The target is an inhibitor I9 domain-containing protein from Leotiomycetes: MPEFIVAVKSGLSEEEYSKAQTHAKEKGGRIVSAFDRTGIMPGFVVDFPADSVSTLESGPHVESVEPNGEMRKQ

The starting binder is a nanobody (VHH): QVQLQESGGGLVQPGGSLRLSCTASESSSNQQYMGWYRQISGKERELVARIRVKDGRTDYSDSVKGRFTITRDNTKNTVYLQMNSLKRGDTAVYYCNAAFLYGRYVDNIWGQGTQVTVSS

A model of the two together, with the target as the first chain:
Amino acid sequence: MPEFIVAVKSGLSEEEYSKAQTHAKEKGGRIVSAFDRTGIMPGFVVDFPADSVSTLESGPHVESVEPNGEMRKQ
Amino acid sequence: QVQLQESGGGLVQPGGSLRLSCTASESSSNQQYMGWYRQISGKERELVARIRVKDGRTDYSDSVKGRFTITRDNTKNTVYLQMNSLKRGDTAVYYCNAAFLYGRYVDNIWGQGTQVTVSS
Repeated sequence: MPEFIVAVKSGLSEEEYSKAQTHAKEKGGRIVSAFDRTGIMPGFVVDFPADSVSTLESGPHVESVEPNGEMRKQ
Repeated sequence: QVQLQESGGGLVQPGGSLRLSCTASESSSNQQYMGWYRQISGKERELVARIRVKDGRTDYSDSVKGRFTITRDNTKNTVYLQMNSLKRGDTAVYYCNAAFLYGRYVDNIWGQGTQVTVSS
């Protein structure tokens, strides 16, 4: 299953940050890693079906979704 | 290890301008973003502006939009923050930050900070 980098808005509370990740999980994704909420690149990496990327894009606080093309799932 | 060096802070009157600069000690293809945070006394550090290295896309906090401009000089590994129409509420320590992506992990590197004081 391909990996995607989900970028979220800066300045989110812990609760808001968790909601973005929970949405991805509820839609069938698996969170691989999460970045520092307070850093300049807040977001997370998620395993998700490639044909369902629009579901990730519609998540709360999500700014963009990009394939993690520099990383092969192992 | 990459280090960030800020400069350009100081004392300025309301309505004035300052230009901050931040130079990275080396370049890396893993660098994703550079930008500026500030810490107003008694508050959490907050994002001011960032620039995405791969395409130059910029983002600003609402409190500075239209007044501050971030730019990057790729040949010098330097970002600039042009701060116009400064207000007393912009008084803060301004920190440069850069994000590096290593597979599934982001490493954030921070500068030492430079003081900006807006006072008459």

Numbering is sequential along each chain, without an antibody scheme. The site combines a target loop bearing Ile40 and Met41 with strands that present hydrophobic side chains and three glutamates. Binder Tyr33, Tyr37, Leu47, Arg50 and Asn97 surround target Ile40. In binder CDR2, Arg50 pairs with target Glu63, and Arg52 and Lys54 with target Glu66. In CDR3, Leu101, Arg104 and Val106 meet target Ile5, Glu3 and Phe35, respectively. All structures and outcomes here are computed predictions, untested by experiment.

Trial 1 changes the binder by Arg50Lys and Asn97Tyr, and the modelled interaction gets weaker. Both original residues touch target Ile40, but the variant cannot be placed reliably, so its contacts offer no explanation. The starting design remains the incumbent, the best so far, on which the next trial builds.

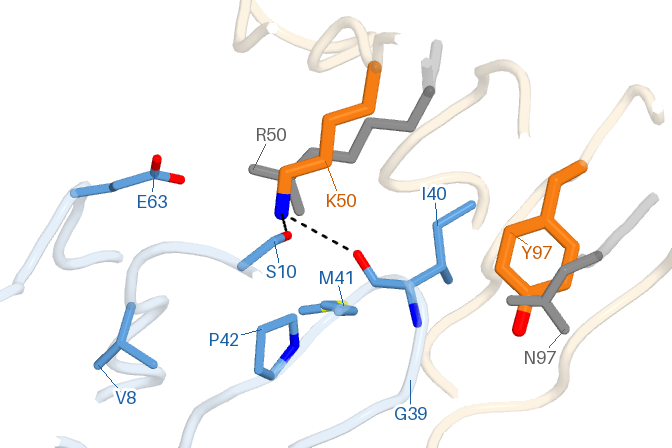
Arg50Lys and Asn97Tyr near target Ile40 and Glu63, with old side chains gray, new ones orange and target residues blue. Throughout, dashed lines are the polar contacts of just the one model drawn; some don't hold up in repeat predictions, and the text doesn't count them.

Trial 2 combines Ser29Pro, Arg50Lys and Asn108Tyr, giving a stronger modelled interaction. Where Asn108 in CDR3 only grazes the target loop, Tyr108 lies against its Asp36, Gly39, Ile40 and Met41 and hydrogen-bonds to its backbone. Lys50 keeps the arginine's contacts and adds a hydrogen bond to target Ser10, while position 29 makes no lasting contact. The broad tyrosine ring is a plausible contributor, though no change is isolated. All three carry forward.

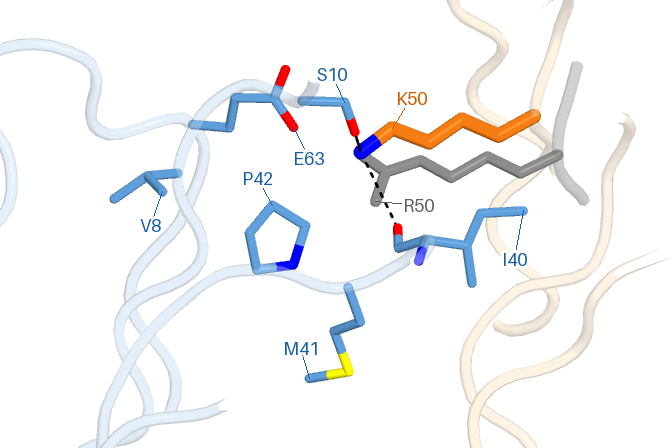
Arg50Lys beside target Ser10, Ile40 and Glu63.

With Asp55Asn and Tyr105Glu, trial 3 strengthens the modelled interaction and supplies the new incumbent. The contacts do not explain why. Neither new residue engages the target steadily, and Tyr105 only brushed target Ser33 and Phe35. Elsewhere, binder Leu101 gains contact with target Phe35, but Lys50 loses its salt bridge, and Asn97 and Ala99 their packing.

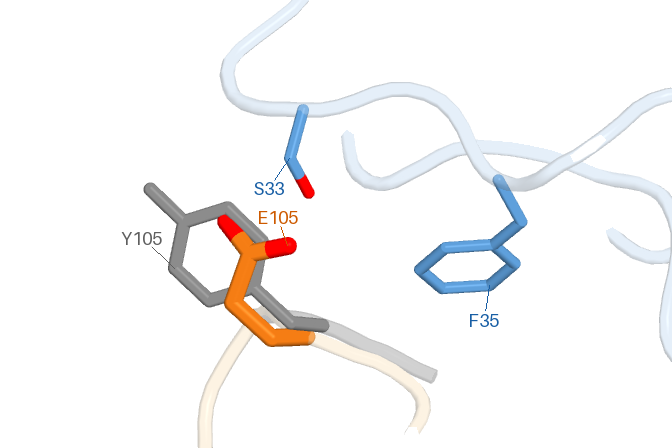
Tyr105Glu near target Ser33 and Phe35.

Trial 4 applies Lys50Arg, Asn55Asp and Tyr108Asn, and the modelled interaction becomes much weaker. Arg50 recovers the salt bridge to target Glu63 but lacks the bond to target Ser10. Asn108 hydrogen-bonds to the target Ile40 backbone in place of the ring's packing. These polar contacts apparently cannot replace those lost.

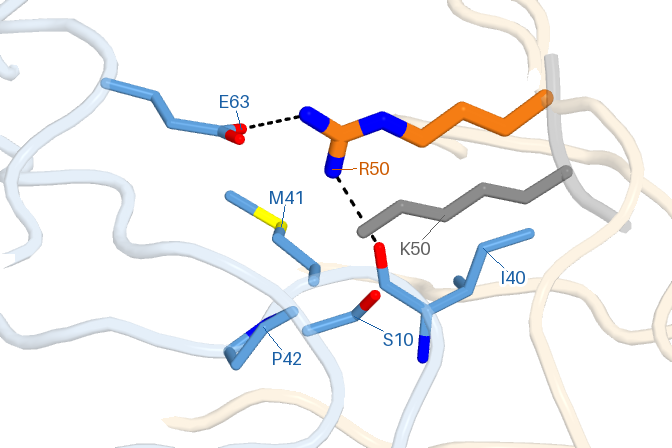
Lys50Arg with target Ser10, Ile40 and Glu63.

Tyr33Phe and Tyr108Ile, in trial 5, sharply weaken the modelled interaction. Phe33 in CDR1 still rests on target Ile40 and Met41, whereas Ile108 hardly reaches the loop. This suggests that hydrophobicity alone is insufficient at 108, although losing the hydroxyl at 33 may also matter.

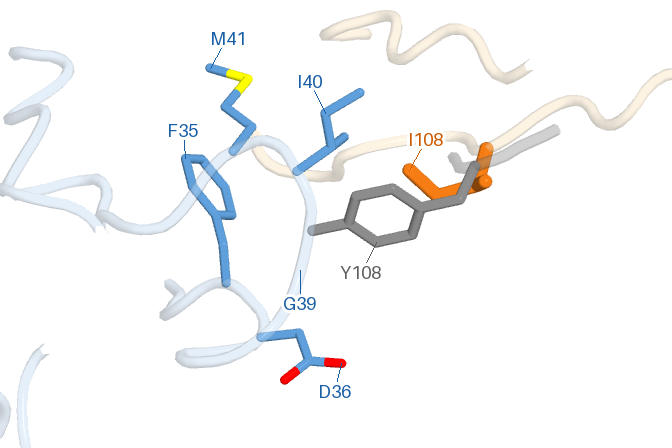
Tyr108Ile beside target Asp36, Gly39 and Ile40.

Trial 6 introduces Arg57Asn and Tyr108Gly, leaving the modelled interaction far weaker. Asn57 in CDR2 gives up a salt bridge to target Glu63, and Gly108 has no side chain to cover the target loop. Either loss could contribute.

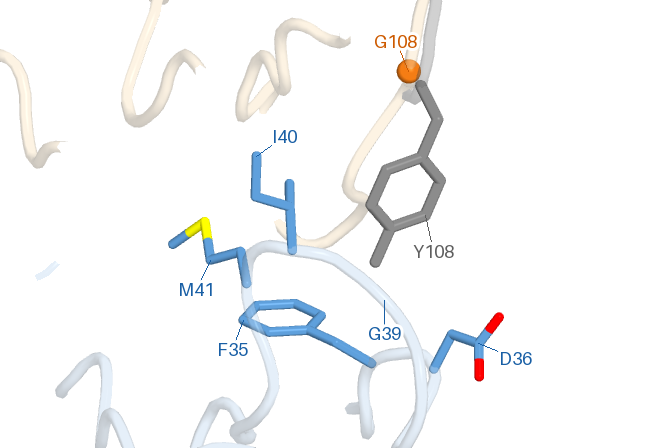
Tyr108Gly near target Asp36, Gly39 and Ile40.

In trial 7, Tyr33Phe, Lys50Phe and Val106Phe make the modelled interaction much weaker. No dependable binding arrangement emerges. Phenylalanine cannot reproduce the hydrogen bonds from binder Lys50 to target Ser10 and the Ile40 backbone, which is one possible cause among three simultaneous changes.

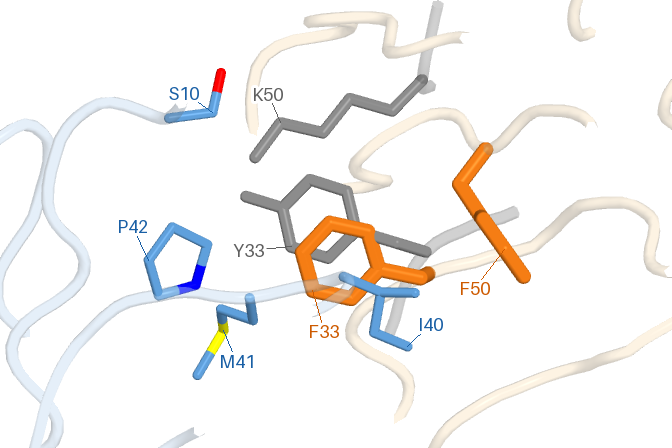
Tyr33Phe and Lys50Phe with target Ser10, Ile40 and Met41.

Trial 8 brings together Gly103Met, Arg104Glu and Tyr108Leu, and the modelled interaction weakens greatly. Met103 retains a backbone hydrogen bond to target Asn68. Glu104 still contacts target Val32 and Val45, but puts a negative charge beside target Glu3, formerly a salt-bridge partner. Leu108 only skims target Ile40. Repulsion and lost packing probably both count.

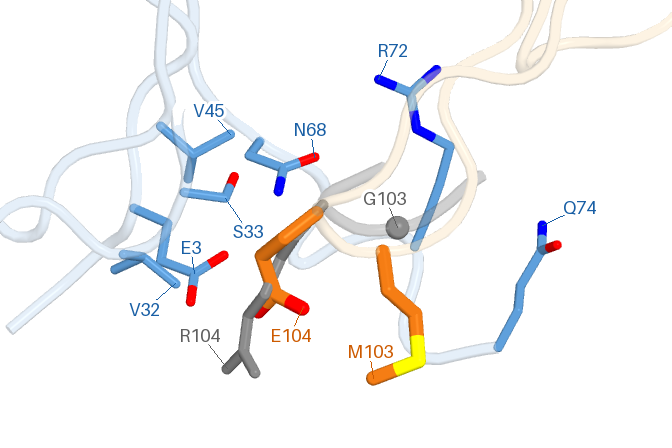
Arg104Glu and Gly103Met among target Glu3, Val32, Val45 and Asn68.

Arg52Asn and Tyr108Asn follow in trial 9, with a much weaker modelled interaction. Short, neutral Asn52 loses the salt bridge to target Glu66, and Asn108 leaves little contact with the loop. Renewed packing of binder Asn97 against target Ile40 evidently does not compensate.

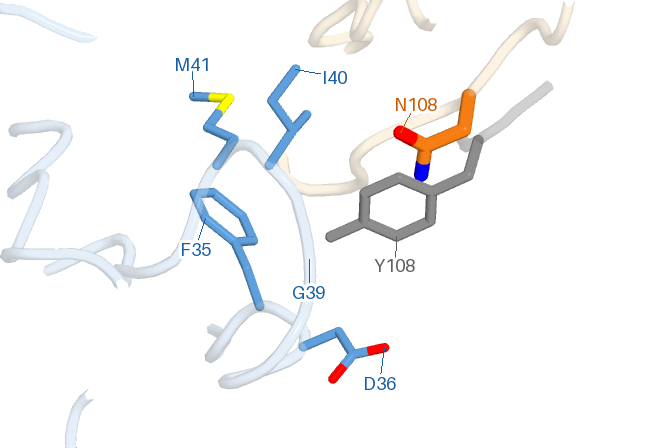
Tyr108Asn beside target Asp36, Gly39 and Ile40.

Trial 10 pairs Asp59Thr with Val106Met and weakens the modelled interaction. Thr59 removes a negative charge near target Glu63, and Met106 reaches target Met41 as well as Phe35. Both look helpful chemically, so the contacts leave this outcome unexplained.

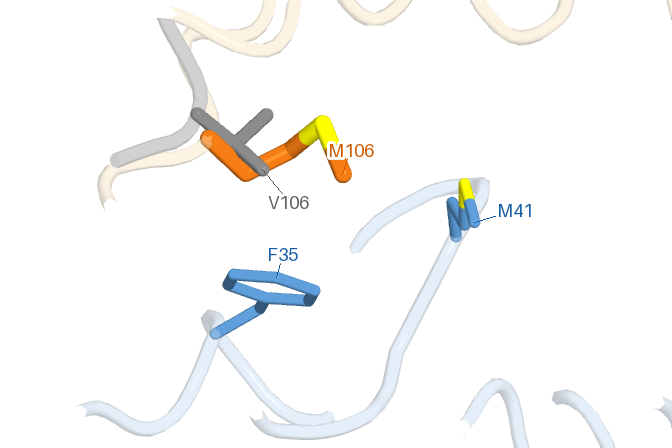
Val106Met with target Phe35 and Met41.

After Arg52Lys and Arg104Val in trial 11, the modelled interaction is essentially unchanged, and the incumbent stays. Lys52 preserves the salt bridge to target Glu66. Val104 loses the one to target Glu3 but keeps the packing against target Val32 and Val45 and the backbone bond to Ser33. Other contacts shift both ways, with gains at target Met41 and losses that include binder Lys54's salt bridge. A positive charge at 104 appears dispensable in this setting.

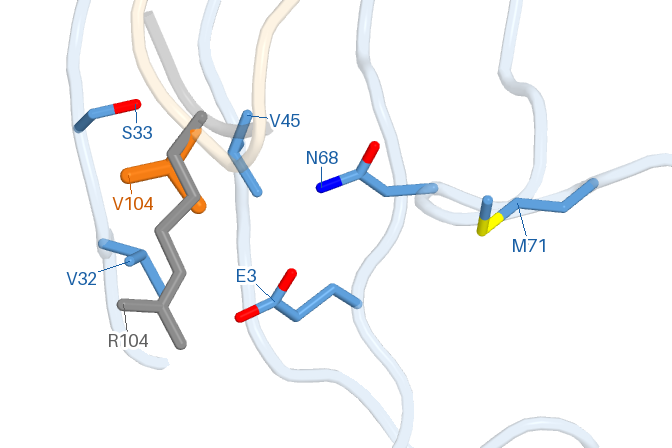
Arg104Val among target Glu3, Val32, Ser33 and Val45.

Trial 12 makes the changes Lys50Arg and Tyr108Asp, and the modelled interaction is far weaker. Arg50 again trades target Ser10 for Glu63, while Asp108 scarcely meets target Ile40. A small charged group seems a poor substitute for a ring against this partly nonpolar loop.

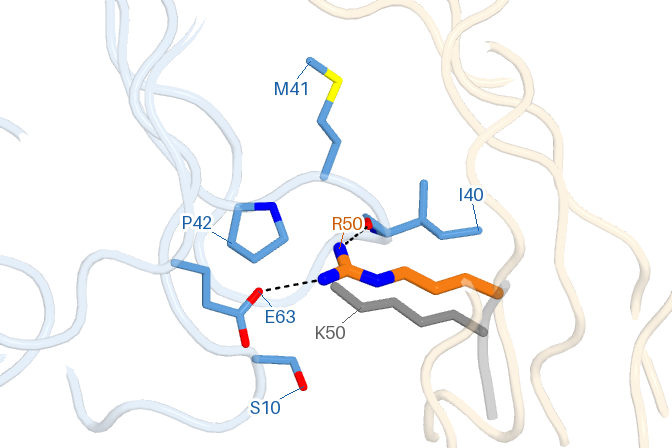
Lys50Arg near target Ser10, Ile40 and Glu63.

Leu101Tyr and Tyr108Thr yield a weaker modelled interaction in trial 13. Thr108 has no stable contact. Tyr101 keeps the leucine's contacts with target Ile5 and Phe35, extends to Met41 and hydrogen-bonds to Asn68. The decline is milder than in earlier trials removing Tyr108, so these additions may partly compensate.

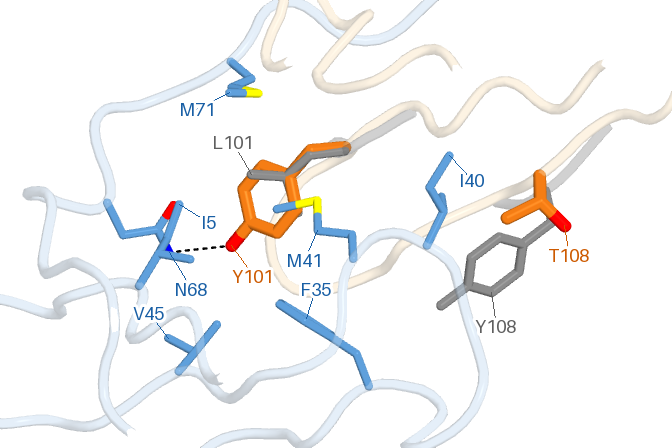
Leu101Tyr and Tyr108Thr with target Ile5, Phe35, Ile40, Met41 and Asn68.

Trial 14, Gly35Arg with Lys50Tyr, greatly weakens the modelled interaction, and the variant's placement is uncertain. Binder Gly35 lies just within reach of target Ile40, which Lys50 also contacts, so two bulky replacements may crowd that residue.

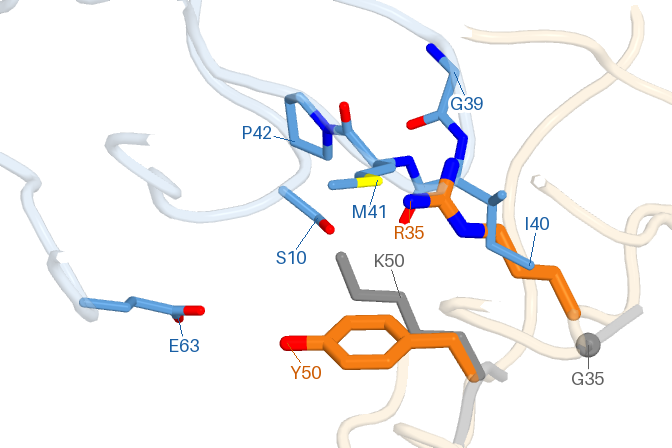
Lys50Tyr and Gly35Arg, overlaid on the incumbent's pose, near target Ser10, Ile40 and Glu63.

Trial 15 introduces Tyr33Trp and Asp107Tyr, and the modelled interaction gets stronger. Trp33 contacts target Ile40 and Met41 as tyrosine did, and its larger ring may cover these hydrophobic side chains more fully. Position 107 has no persistent target contact before or after, but an indirect contribution cannot be excluded. Both changes join the incumbent.

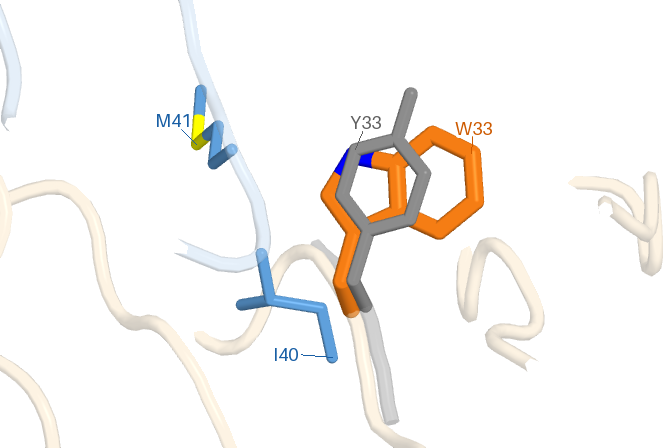
Tyr33Trp against target Ile40 and Met41.

With Gln32Met and Lys50Met, trial 16 produces a far weaker modelled interaction. In the incumbent, Gln32 touches target Met41, and Lys50 bonds to target Ser10 and the Ile40 backbone. Methionine approaches lysine's length but lacks its amino group. That loss is a possible cause, though there is no trustworthy arrangement to inspect.

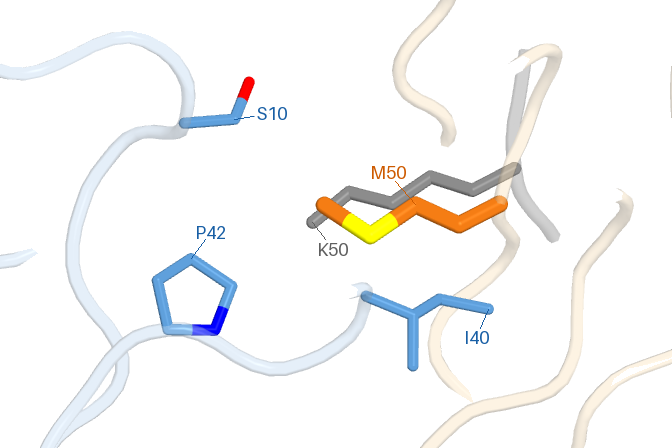
Lys50Met beside target Ser10, Ile40 and Pro42.

In trial 17, Arg104Tyr and Tyr108Trp weaken the modelled interaction sharply, leaving no well-defined complex. Tyr104 cannot form a salt bridge with target Glu3, and Trp108 may fit the loop poorly. Since trial 11 tolerates losing that bridge, shape seems a likelier cause than charge.

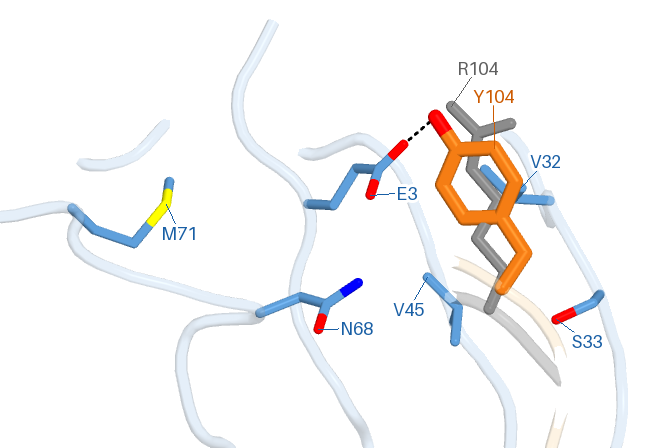
Arg104Tyr among target Glu3, Val32, Ser33 and Val45.

Trial 18 combines Gly35Phe, Asp59Ile and Asn97Val, and the modelled interaction becomes much weaker. The new contacts cannot be assigned with confidence. Binder positions 35 and 97 both border target Ile40, so crowding there might outweigh any benefit from removing the like charge near target Glu63.

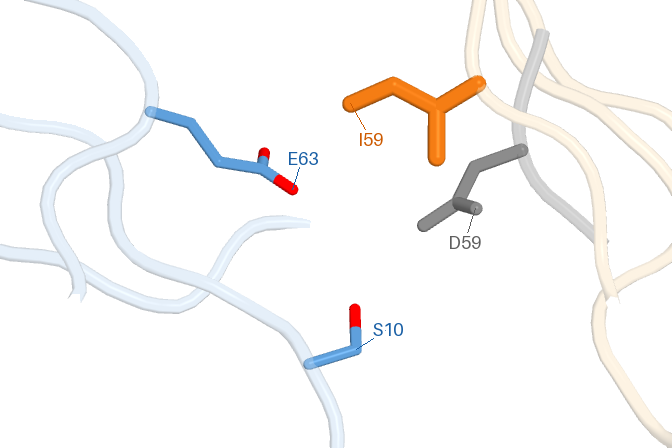
Asp59Ile near target Ser10 and Glu63.

The best design overall comes from trial 15 and carries Ser29Pro, Tyr33Trp, Arg50Lys, Asp55Asn, Tyr105Glu, Asp107Tyr and Asn108Tyr. Its modelled interaction is far stronger than that of the starting nanobody, and its interface is predicted with confidence.

Its sequence is: QVQLQESGGGLVQPGGSLRLSCTASESSPNQQWMGWYRQISGKERELVAKIRVKNGRTDYSDSVKGRFTITRDNTKNTVYLQMNSLKRGDTAVYYCNAAFLYGREVYYIWGQGTQVTVSS

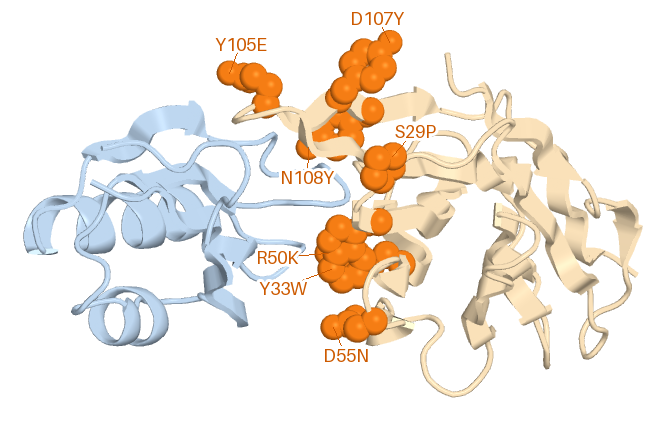
The final complex, with the target pale blue, the binder pale orange and side chains that differ from the start as orange spheres.

The predictions favor a binder that encloses target Ile40 and Met41 with aromatic side chains while hydrogen-bonding to the loop's backbone. Binder Trp33, framework Tyr37 and Tyr108 fill this role, with Lys50 linking that backbone to target Ser10. Every trial that replaces Tyr108 or Lys50 weakens the modelled interaction, although each includes another change.

Around this core, the favored binder keeps positive side chains at 52 and 54 facing target Glu66, and hydrophobic ones at 101 and 106 over target Ile5, Phe35 and Met41. Position 104 packs against target Val32 and bonds through its backbone to target Ser33, a role that either arginine or valine appears to serve. The predictions argue against variants with small or aliphatic residues at binder position 108, aromatic or nonpolar residues at 50, bulk at 35, an acid at 104 facing target Glu3, or the combination of Tyr104 and Trp108.